User: Let's take an antibody Fv, made of a VH and a VL, against a DUF2384 domain-containing protein from Pseudomonadota, and go through mutations to it one variant at a time.
Target sequence: MRETLIVRAEDIRAARLCFQGARPWFRRHGLDWQAFLAEGLPSEVLAATGDAMALRVIAEAEKRAARMTGED
Starting VH and VL: VH: QVQLQQSGPEDVKPGASVKISCKASGYKETYFPPRFNWVKQSPGKGLEWLAHIGVLSLTSYNPSLKSRATLTVDKSSSTVYLELRSLTSEDSSVYYCARVFLTNLNNFMDYWGQGTTVTVSS VL: DIVMTQTPSSLPVSLGDQASISCRSSQSLLKSNGNNFLEWYLQKPGQSPKLLIYKASNRASGVPDRFSGSGSGTDFTLKISRVEAEDLGIYYCFQIRKRPQTFGAGTKLELK

In silico complex, binder last:
Amino acid sequence: MRETLIVRAEDIRAARLCFQGARPWFRRHGLDWQAFLAEGLPSEVLAATGDAMALRVIAEAEKRAARMTGED
Amino acid sequence: QVQLQQSGPEDVKPGASVKISCKASGYKETYFPPRFNWVKQSPGKGLEWLAHIGVLSLTSYNPSLKSRATLTVDKSSSTVYLELRSLTSEDSSVYYCARVFLTNLNNFMDYWGQGTTVTVSS
Amino acid sequence: DIVMTQTPSSLPVSLGDQASISCRSSQSLLKSNGNNFLEWYLQKPGQSPKLLIYKASNRASGVPDRFSGSGSGTDFTLKISRVEAEDLGIYYCFQIRKRPQTFGAGTKLELK
């Protein structure tokens, strides 16, 4: 199994988006909001939606991962 | 399965600019761009990290480039470009693009293009 | 900038020899999470570089177990337990701890 970049709820907040908007967005795309809060989701799943706001959240997840995997 | 195909050799005069392409294929994702580094290899001097481009086309450059480089993306063709301006003989090198594999645990260059030779001669 | 110093610059070997390549960094590559952000790449003649080792000691997918990485902080080693012809080329260490990310000058593994 290959490791993936996991997007978490904190990445939504870092992108300056709120949960009140994110929850119905998850529903519209068939994504489980409660599972996301608990475990996060692979970035590929969010990217597959093609949504510009998903890309903003993924960009924040990348900044977080870069700090965790090398850079200060 | 991921493949990075770079543009062919460039033979240019000092002061000119070049634009090197790196076309990515073999992705199963419905969205581009992934993350890339550019790496320079000078004859006898080894490897030098030049620049990074990531999601939302966010870029970072080695100061050694002295603001002479620009990375851009064409999402429709899955192609990343490195433009180098005001070339000198010191820019004569092989230039590589490499995909950055980034997860919560790992960060490395897992696929490399074949390289593009740039020769700057008067 | 973090300076990466590789020794030796050239390492002549016979097939079947054990080989050892040193890489030293001017600043610690160890982060508070316990990981060392040091990678090893091999560039075979006429080819692009390829990843061998990440986080100092983890072999990349498809890399034979005769390759091993070790070390921490500022002092790192790549060992090849039994050199094969396909192992010849130039080995580079690479740090991702701080930008600009930097390579060592390389170590050429070549036949005697």
Where does this binder sit, and how do we know?

Advisor: Prefixes tell the binder's chains apart, H: for heavy and L: for light; names without a prefix belong to the target. Numbering simply runs along each chain as shown, not by an antibody scheme. The modelled site combines helical residues from Ser43 to Thr69 with two loops, Arg2 to Ile6 near the start of the target and Gly70 to Asp72 at its end. The heavy chain covers the helices and the first loop, with H:Leu102 against Glu62 and Ala65. The light chain covers the end loop, where Glu71 and Asp72 carry negative charge. Nothing here is measured in a lab: the structures are modelled, and each effect is called from a structure prediction model's score for the interface.

User: Hey, L:Lys31Glu: good idea or bad idea for binding?

Advisor: L:Lys31 is in CDR-L1. Its side chain hydrogen-bonds to the backbone of Arg67 and forms a salt bridge with Asp72. The mutation is a bad idea: predicted binding drops sharply, and the parent stays as it is. The model gives no trustworthy placement for L:Glu31, so its new contacts can't be read. The likely reason is charge, since glutamate would put a negative group where the parent has a positive one facing Asp72.

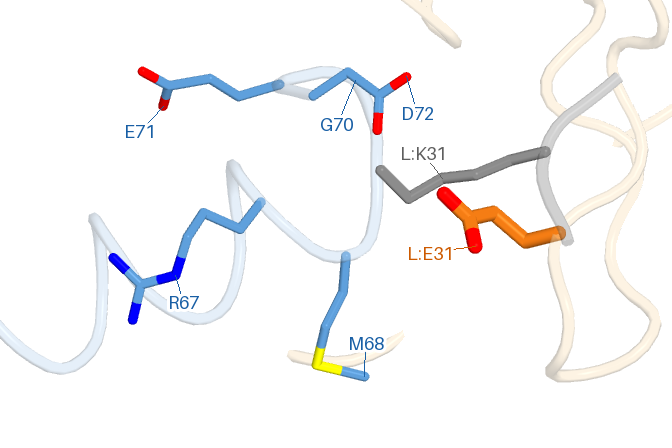
L:Lys31Glu in CDR-L1, with the old side chain in gray, the new one in orange, and target residues Arg67, Met68, Gly70, Glu71 and Asp72 in blue. Throughout, dashed lines are the polar contacts of just the one model drawn; the description keeps to bonds found in a majority of the models.

User: Is H:Tyr31Val/H:Arg99Tyr/H:Asp110Ser likely to make the binder stickier toward the target?

Advisor: H:Tyr31, in CDR-H1, lies against Ala47 and Leu55. H:Arg99 and H:Asp110, both in CDR-H3, have no steady contact with the target. The answer is no: predicted affinity is about unchanged, and the parent is kept. H:Val31 rests on Ala47 and Ala48, while positions 99 and 110 still touch nothing steadily. Valine is smaller than tyrosine but still hydrophobic, which may be enough beside alanines. With three mutations together, small effects could also be cancelling out.

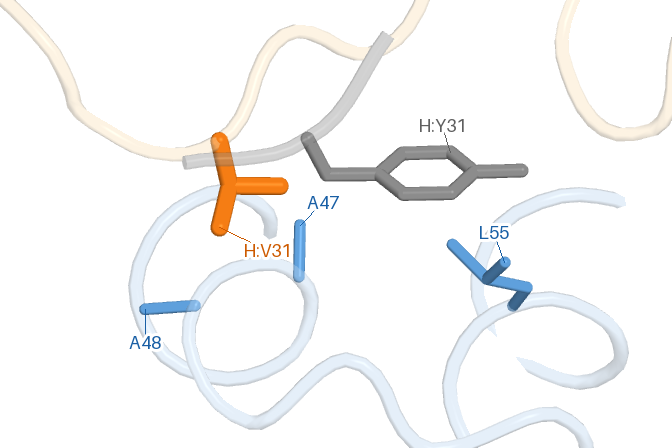
H:Tyr31Val in CDR-H1, near target residues Ala47, Ala48 and Leu55.

User: Would you please tell me where the H:Leu102Met/H:Thr103Leu/L:Gln101Tyr variant stands relative to the parent?

Advisor: Two of these residues are neighbors in CDR-H3: H:Leu102 sits against Glu62 and Ala65, and H:Thr103 against Glu3 and Thr4. The third, L:Gln101 in CDR-L3, hydrogen-bonds to Glu71. The variant is predicted to stand far behind the parent, which doesn't change. No reliable interface is modelled for it, so there are no new contacts to compare. Two of the mutations replace polar side chains next to polar or charged target residues, which may hurt, but the trio can't show which mutation matters most.

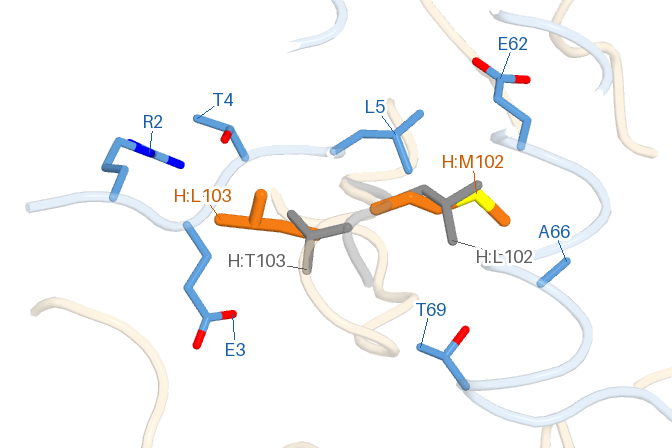
H:Leu102Met and H:Thr103Leu in CDR-H3, laid onto the earlier design's pose, with target residues Arg2, Glu3, Thr4, Leu5, Glu62, Ala66 and Thr69.

User: Suppose the parent acquires H:Leu102Ile on its own. Which direction would binding move?

Advisor: The residue being replaced is the same CDR-H3 leucine, lying against Glu62 and Ala65. Binding would most likely move downward, by a plain margin, so leucine stays. The model doesn't place the isoleucine with confidence. Leucine and isoleucine are equally greasy and equal in size, so the inference is that side-chain shape matters here.

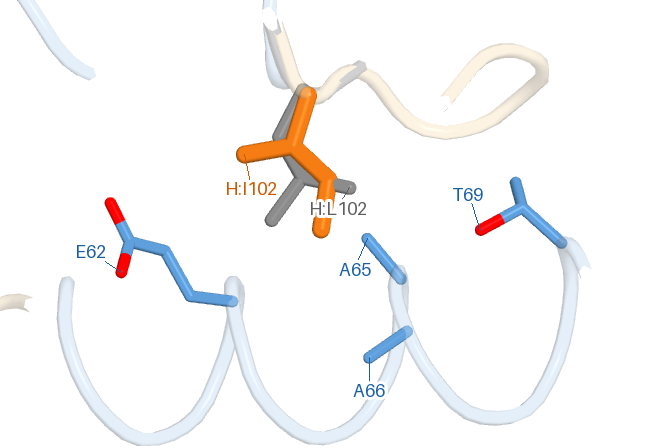
H:Leu102Ile in CDR-H3, near target residues Glu62, Ala65, Ala66 and Thr69.

User: And L:Phe37Pro: good idea or bad idea?

Advisor: L:Phe37 is in CDR-L1 and sits against Thr69 and Gly70, where the last helix gives way to the end loop. This is a good idea: predicted affinity rises plainly, and L:Pro37 joins the parent. Proline keeps only the Gly70 contact. Nearby, L:Lys31 now also rests on Gly70, and the backbones of L:Ile96 and Glu71 hydrogen-bond to each other. In exchange, H:Leu56 loses Ala59, and L:Arg97 loses its hydrogen bond to the backbone of Gly70. Proline is much smaller than phenylalanine, which may let its neighbors settle closer to the loop.

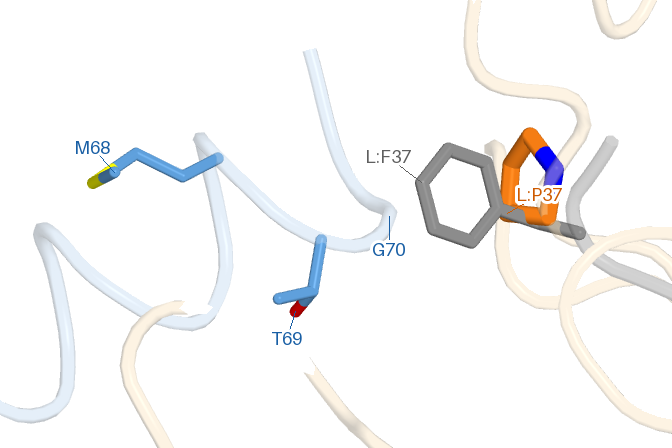
L:Phe37Pro in CDR-L1, near target residues Met68, Thr69 and Gly70.

User: Is H:Tyr31Lys/H:Leu56Tyr/L:Arg97Tyr likely to make this new parent stickier?

Advisor: In the new parent, H:Tyr31 lies on Glu44 and Ala47. H:Leu56, in CDR-H2, covers Leu55 and Arg56. L:Arg97, in CDR-L3, has only light contact with Gly70, Glu71 and Asp72. The variant is likely less sticky, so the parent is kept. H:Lys31 merely grazes Ala48, H:Tyr56 holds the same two residues as the leucine did, and L:Tyr97 stays in light contact with the end loop. Losing the aromatic ring at H:31 and the positive charge near Glu71 and Asp72 are both plausible causes, and the predictions don't separate them.

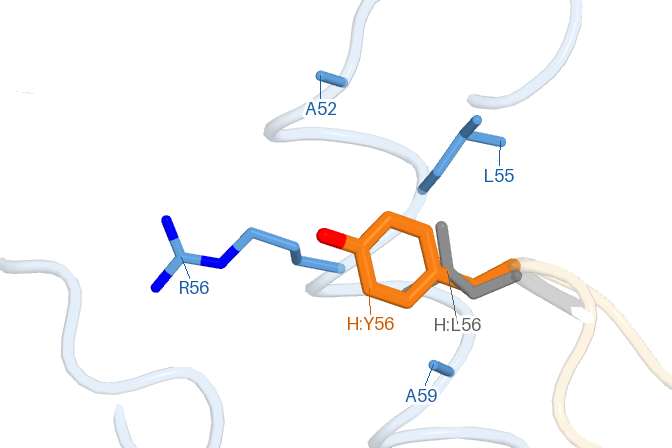
H:Leu56Tyr in CDR-H2, near target residues Ala52, Leu55, Arg56 and Ala59.

User: Where does the H:Leu58Ile variant stand relative to the parent?

Advisor: H:Leu58 is in CDR-H2, at the edge of the interface, where it just reaches Ala59 and Lys63. The variant is predicted to be about level with the parent, and the mutation isn't carried forward. H:Ile58 still brushes Ala59 but no longer reaches Lys63. Exchanging two hydrophobic residues of equal size at such a light contact would be expected to change little.

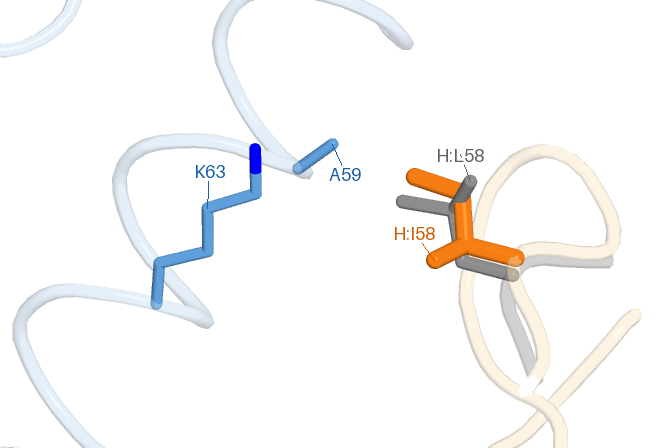
H:Leu58Ile in CDR-H2, near target residues Ala59 and Lys63.

User: If the parent acquires H:Tyr31Phe/H:Asn106Thr/L:Ile96Thr, which way would binding go?

Advisor: H:Tyr31 is on Glu44 and Ala47, and H:Asn106 in CDR-H3 lightly meets Thr69. L:Ile96 in CDR-L3 sits on Gly70 and shares the backbone hydrogen bond with Glu71. Binding would most likely go sharply downward, so all three residues stay. The model finds no dependable pose for the variant. Threonine at L:96 is less greasy than isoleucine, which could weaken the contact with Gly70, but the blame can't be assigned within the trio.

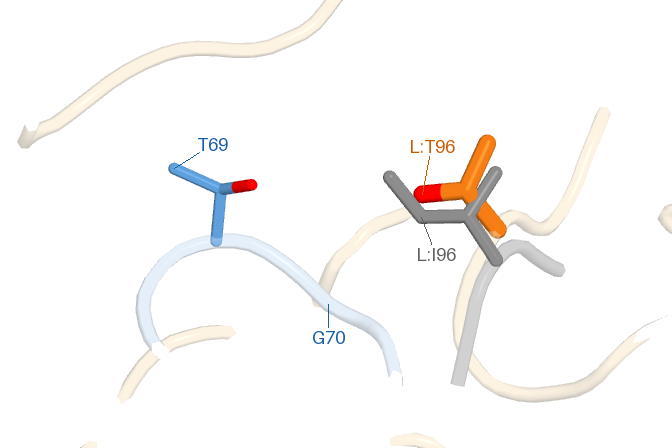
L:Ile96Thr in CDR-L3, near target residues Thr69 and Gly70.

User: What about L:Arg99Tyr, a good idea or a bad one?

Advisor: L:Arg99, in CDR-L3, lies along Glu71 and forms a salt bridge with it. Replacing it is a bad idea, with a large predicted drop in binding, and the arginine remains. L:Tyr99 isn't placed confidently. Here a single mutation accounts for the whole effect, and the likely cause is the lost positive charge opposite Glu71, which tyrosine can't replace.

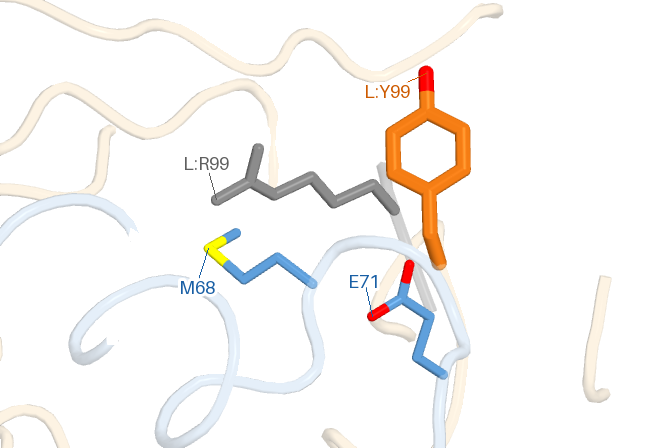
L:Arg99Tyr in CDR-L3, near target residues Met68 and Glu71.

User: Now that the parent carries L:Pro37, is H:Leu102Ile likely to make it stickier?

Advisor: H:Leu102 has the same contacts as before, Glu62 and Ala65. The variant is likely less sticky, again by a plain margin, and leucine is kept. This time the isoleucine is modelled clearly: it touches Glu62 and Ala65, and Ala66 as well. An extra contact therefore doesn't mean a better prediction. The contact list doesn't explain the loss, though side-chain shape remains a reasonable guess.

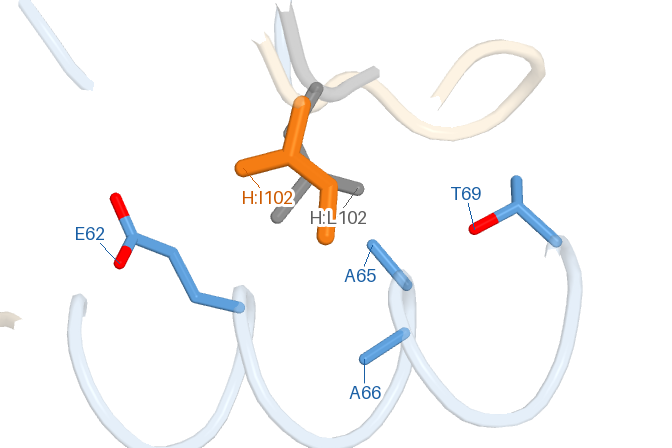
H:Leu102Ile in the parent carrying L:Pro37, near target residues Glu62, Ala65, Ala66 and Thr69.

User: Where would H:Val55Ile/H:Phe101His/H:Asn104Leu put the binder relative to the parent?

Advisor: H:Val55, in CDR-H2, sits among Leu55, Ile58, Ala59 and Glu62. In CDR-H3, H:Phe101 lies on Arg2, and the side chain of H:Asn104 hydrogen-bonds to the backbone of Ile6. The variant is predicted to fall behind the parent, which stays unchanged. H:Ile55 keeps all four valine contacts, H:His101 moves to Glu3, and H:Leu104 turns to Arg64 and Ala65. Leucine's side chain can't hydrogen-bond, so losing the link to Ile6 is a likely contributor, though the change at H:101 may matter too.

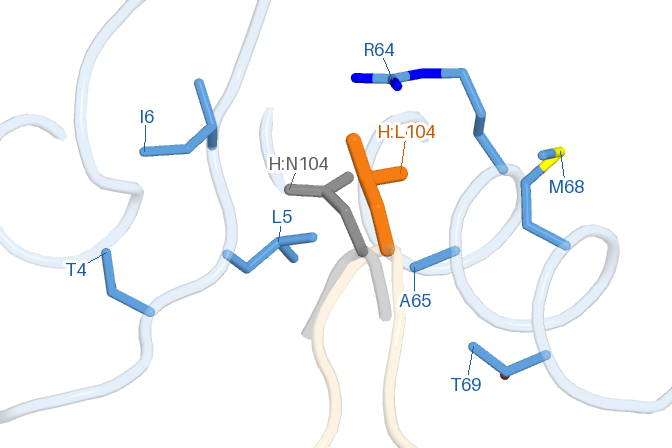
H:Asn104Leu in CDR-H3, near target residues Thr4, Leu5, Ile6, Arg64, Ala65, Met68 and Thr69.

User: If the parent acquires H:Leu102Pro, which direction would binding move?

Advisor: This is the CDR-H3 leucine on Glu62 and Ala65 once more. Binding would most likely move a long way downward, and the leucine stays. No believable pose emerges for the variant. Proline is smaller and more rigid, so it probably can't fill leucine's place and may disturb the loop as well.

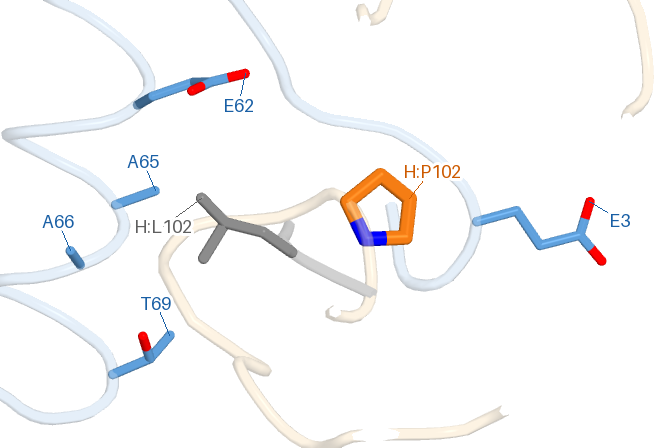
H:Leu102Pro in CDR-H3, laid onto the earlier design's pose, with target residues Glu3, Glu62, Ala65, Ala66 and Thr69.

User: H:Leu105Gln: good idea or bad idea?

Advisor: H:Leu105 is in CDR-H3 and only skims Thr69. The mutation is a good idea: predicted affinity rises plainly, and H:Gln105 joins L:Pro37 in the parent. The glutamine lightly touches both Glu3 and Thr69. A polar side chain probably suits these polar neighbors better than a greasy one, though such slight contacts explain the gain only in part.

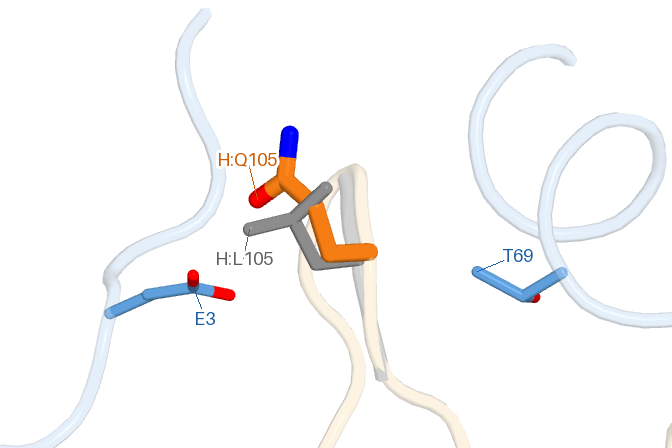
H:Leu105Gln in CDR-H3, near target residues Glu3 and Thr69.

User: Is H:Arg35Ile/H:Leu58Ile/H:Asp110Gln likely to make the binder stickier?

Advisor: H:Arg35, in CDR-H1, lies on Glu62 and forms a salt bridge with it. H:Leu58 brushes Ala59 and Lys63, and H:Asp110 has no steady target contact. Yes, the variant is likely stickier, by a plain margin, and all three mutations enter the parent. H:Ile35 still rests on Glu62 but without the salt bridge. H:Ile58 keeps its light touch on Ala59, and H:Gln110 contacts nothing steadily. Elsewhere, H:Pro33 reaches Leu5 and the backbone of H:Val55 hydrogen-bonds to Glu62, while H:Tyr31 leaves Ala47. These new contacts may offset the lost salt bridge, but the trio doesn't show which mutation brings the gain.

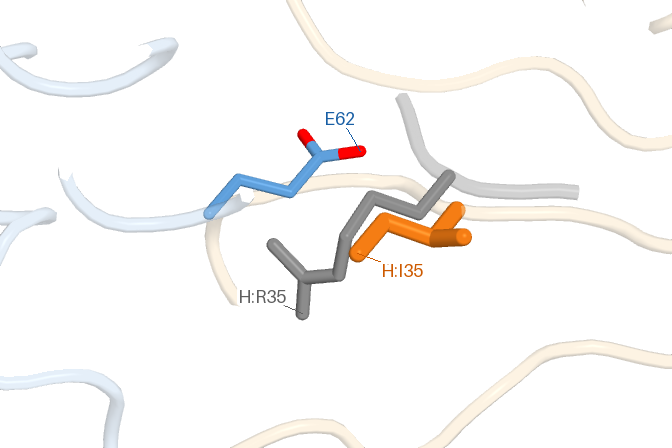
H:Arg35Ile in CDR-H1, near target residue Glu62.

User: Then where does H:Gln110Asp, which restores the earlier aspartate, stand relative to the new parent?

Advisor: H:Gln110, in CDR-H3, has no steady contact with the target. The variant is predicted to stand plainly behind the parent, so glutamine stays. H:Asp110 doesn't touch the target either. L:Lys31 picks up Thr69, and H:Pro33 loses Leu5. Glutamine therefore appears to help in this parent, but the contacts don't really say why.

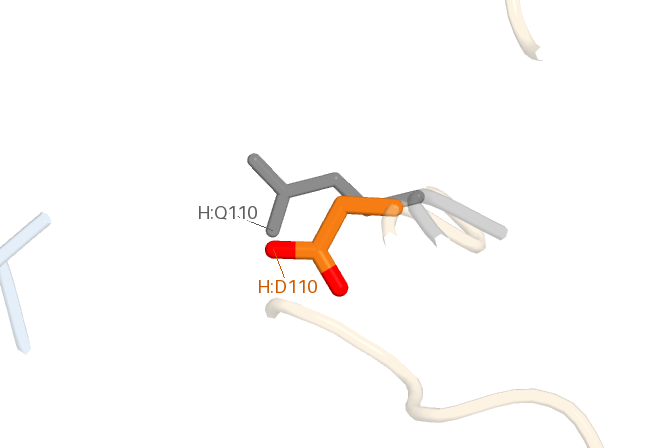
H:Gln110Asp in CDR-H3, with no target residue close enough to be drawn.

User: And if the parent acquires H:Tyr31Asp/L:Lys31Val/L:Arg99Thr, where would binding go?

Advisor: H:Tyr31 now lies on Arg2. L:Lys31 hydrogen-bonds to the backbones of Arg67 and Gly70, touches Met68 and Gly70, and has its salt bridge with Asp72. L:Arg99 has its contact and salt bridge with Glu71. Binding would most likely go downward, so the parent remains. H:Asp31 gains a salt bridge with Arg2, but L:Val31 keeps only Gly70 and L:Thr99 barely reaches Glu71. L:Arg97 partly compensates with hydrogen bonds to Gly70 and Asp72. Removing two positive charges beside an acidic loop is the likely cause, although the three effects aren't separated.

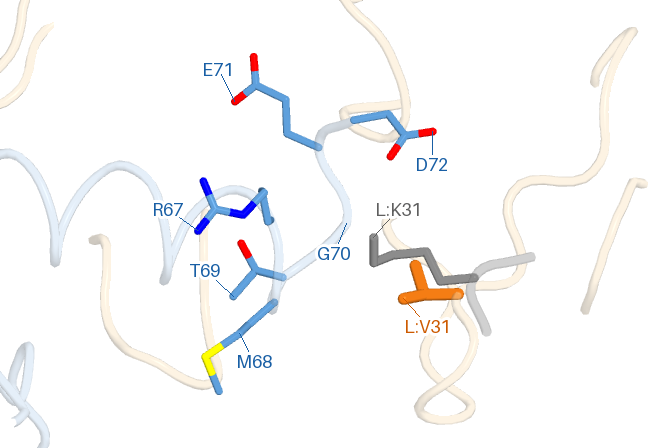
L:Lys31Val in CDR-L1, near target residues Arg67, Met68, Thr69, Gly70, Glu71 and Asp72.

User: So which design is the best overall, and what does this target want from a binder?

Advisor: The best is the parent as it now stands, with H:Arg35Ile, H:Leu58Ile, H:Leu105Gln, H:Asp110Gln and L:Phe37Pro. It is predicted to bind far better than the starting design, with a confidently modelled interface.
Final VH and VL: VH: QVQLQQSGPEDVKPGASVKISCKASGYKETYFPPIFNWVKQSPGKGLEWLAHIGVLSITSYNPSLKSRATLTVDKSSSTVYLELRSLTSEDSSVYYCARVFLTNQNNFMQYWGQGTTVTVSS VL: DIVMTQTPSSLPVSLGDQASISCRSSQSLLKSNGNNPLEWYLQKPGQSPKLLIYKASNRASGVPDRFSGSGSGTDFTLKISRVEAEDLGIYYCFQIRKRPQTFGAGTKLELK

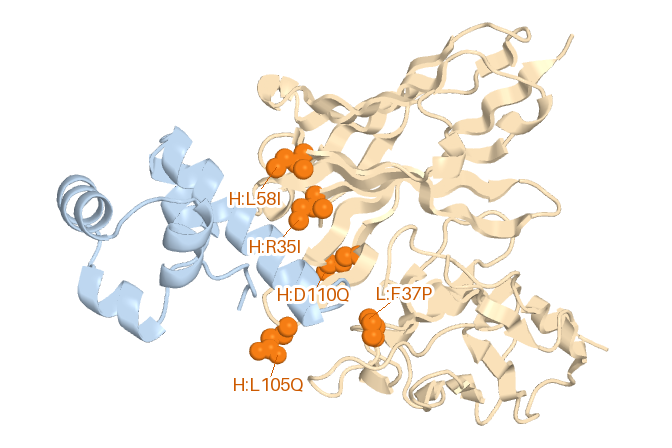
The whole final complex, with the target in pale blue, the binder in pale orange, and the side chains that differ from the start shown as orange spheres.

The predictions favor positive charge facing the target's end loop. L:Arg99 pairs with Glu71 and L:Lys31 with Asp72; tyrosine at the first or glutamate at the second is costly on its own. L:Arg97 also pairs with Asp72, but its replacement was only tried alongside others. Next to these, a small proline at L:37 is preferred to phenylalanine.

On the helices, H:102 wants leucine against Glu62 and Ala65. Isoleucine and proline each do worse alone, and methionine does worse in a group. At the first loop, keeping H:Asn104 for its hydrogen bond to Ile6 seems wise, though leucine there was tried only in company. Glutamine is favored at H:105 and H:110, the latter for reasons the contacts don't show.

Some positions stay open. H:Tyr31 changed only within groups, so its own value is unclear. Isoleucine at H:58 is neutral alone. Isoleucine at H:35 arrived with a gain despite losing a salt bridge to Glu62, so not every charge pair seems worth keeping. What to avoid is clearer: negative or uncharged side chains in place of L:Lys31 and L:Arg99, and any substitute yet tried for H:Leu102.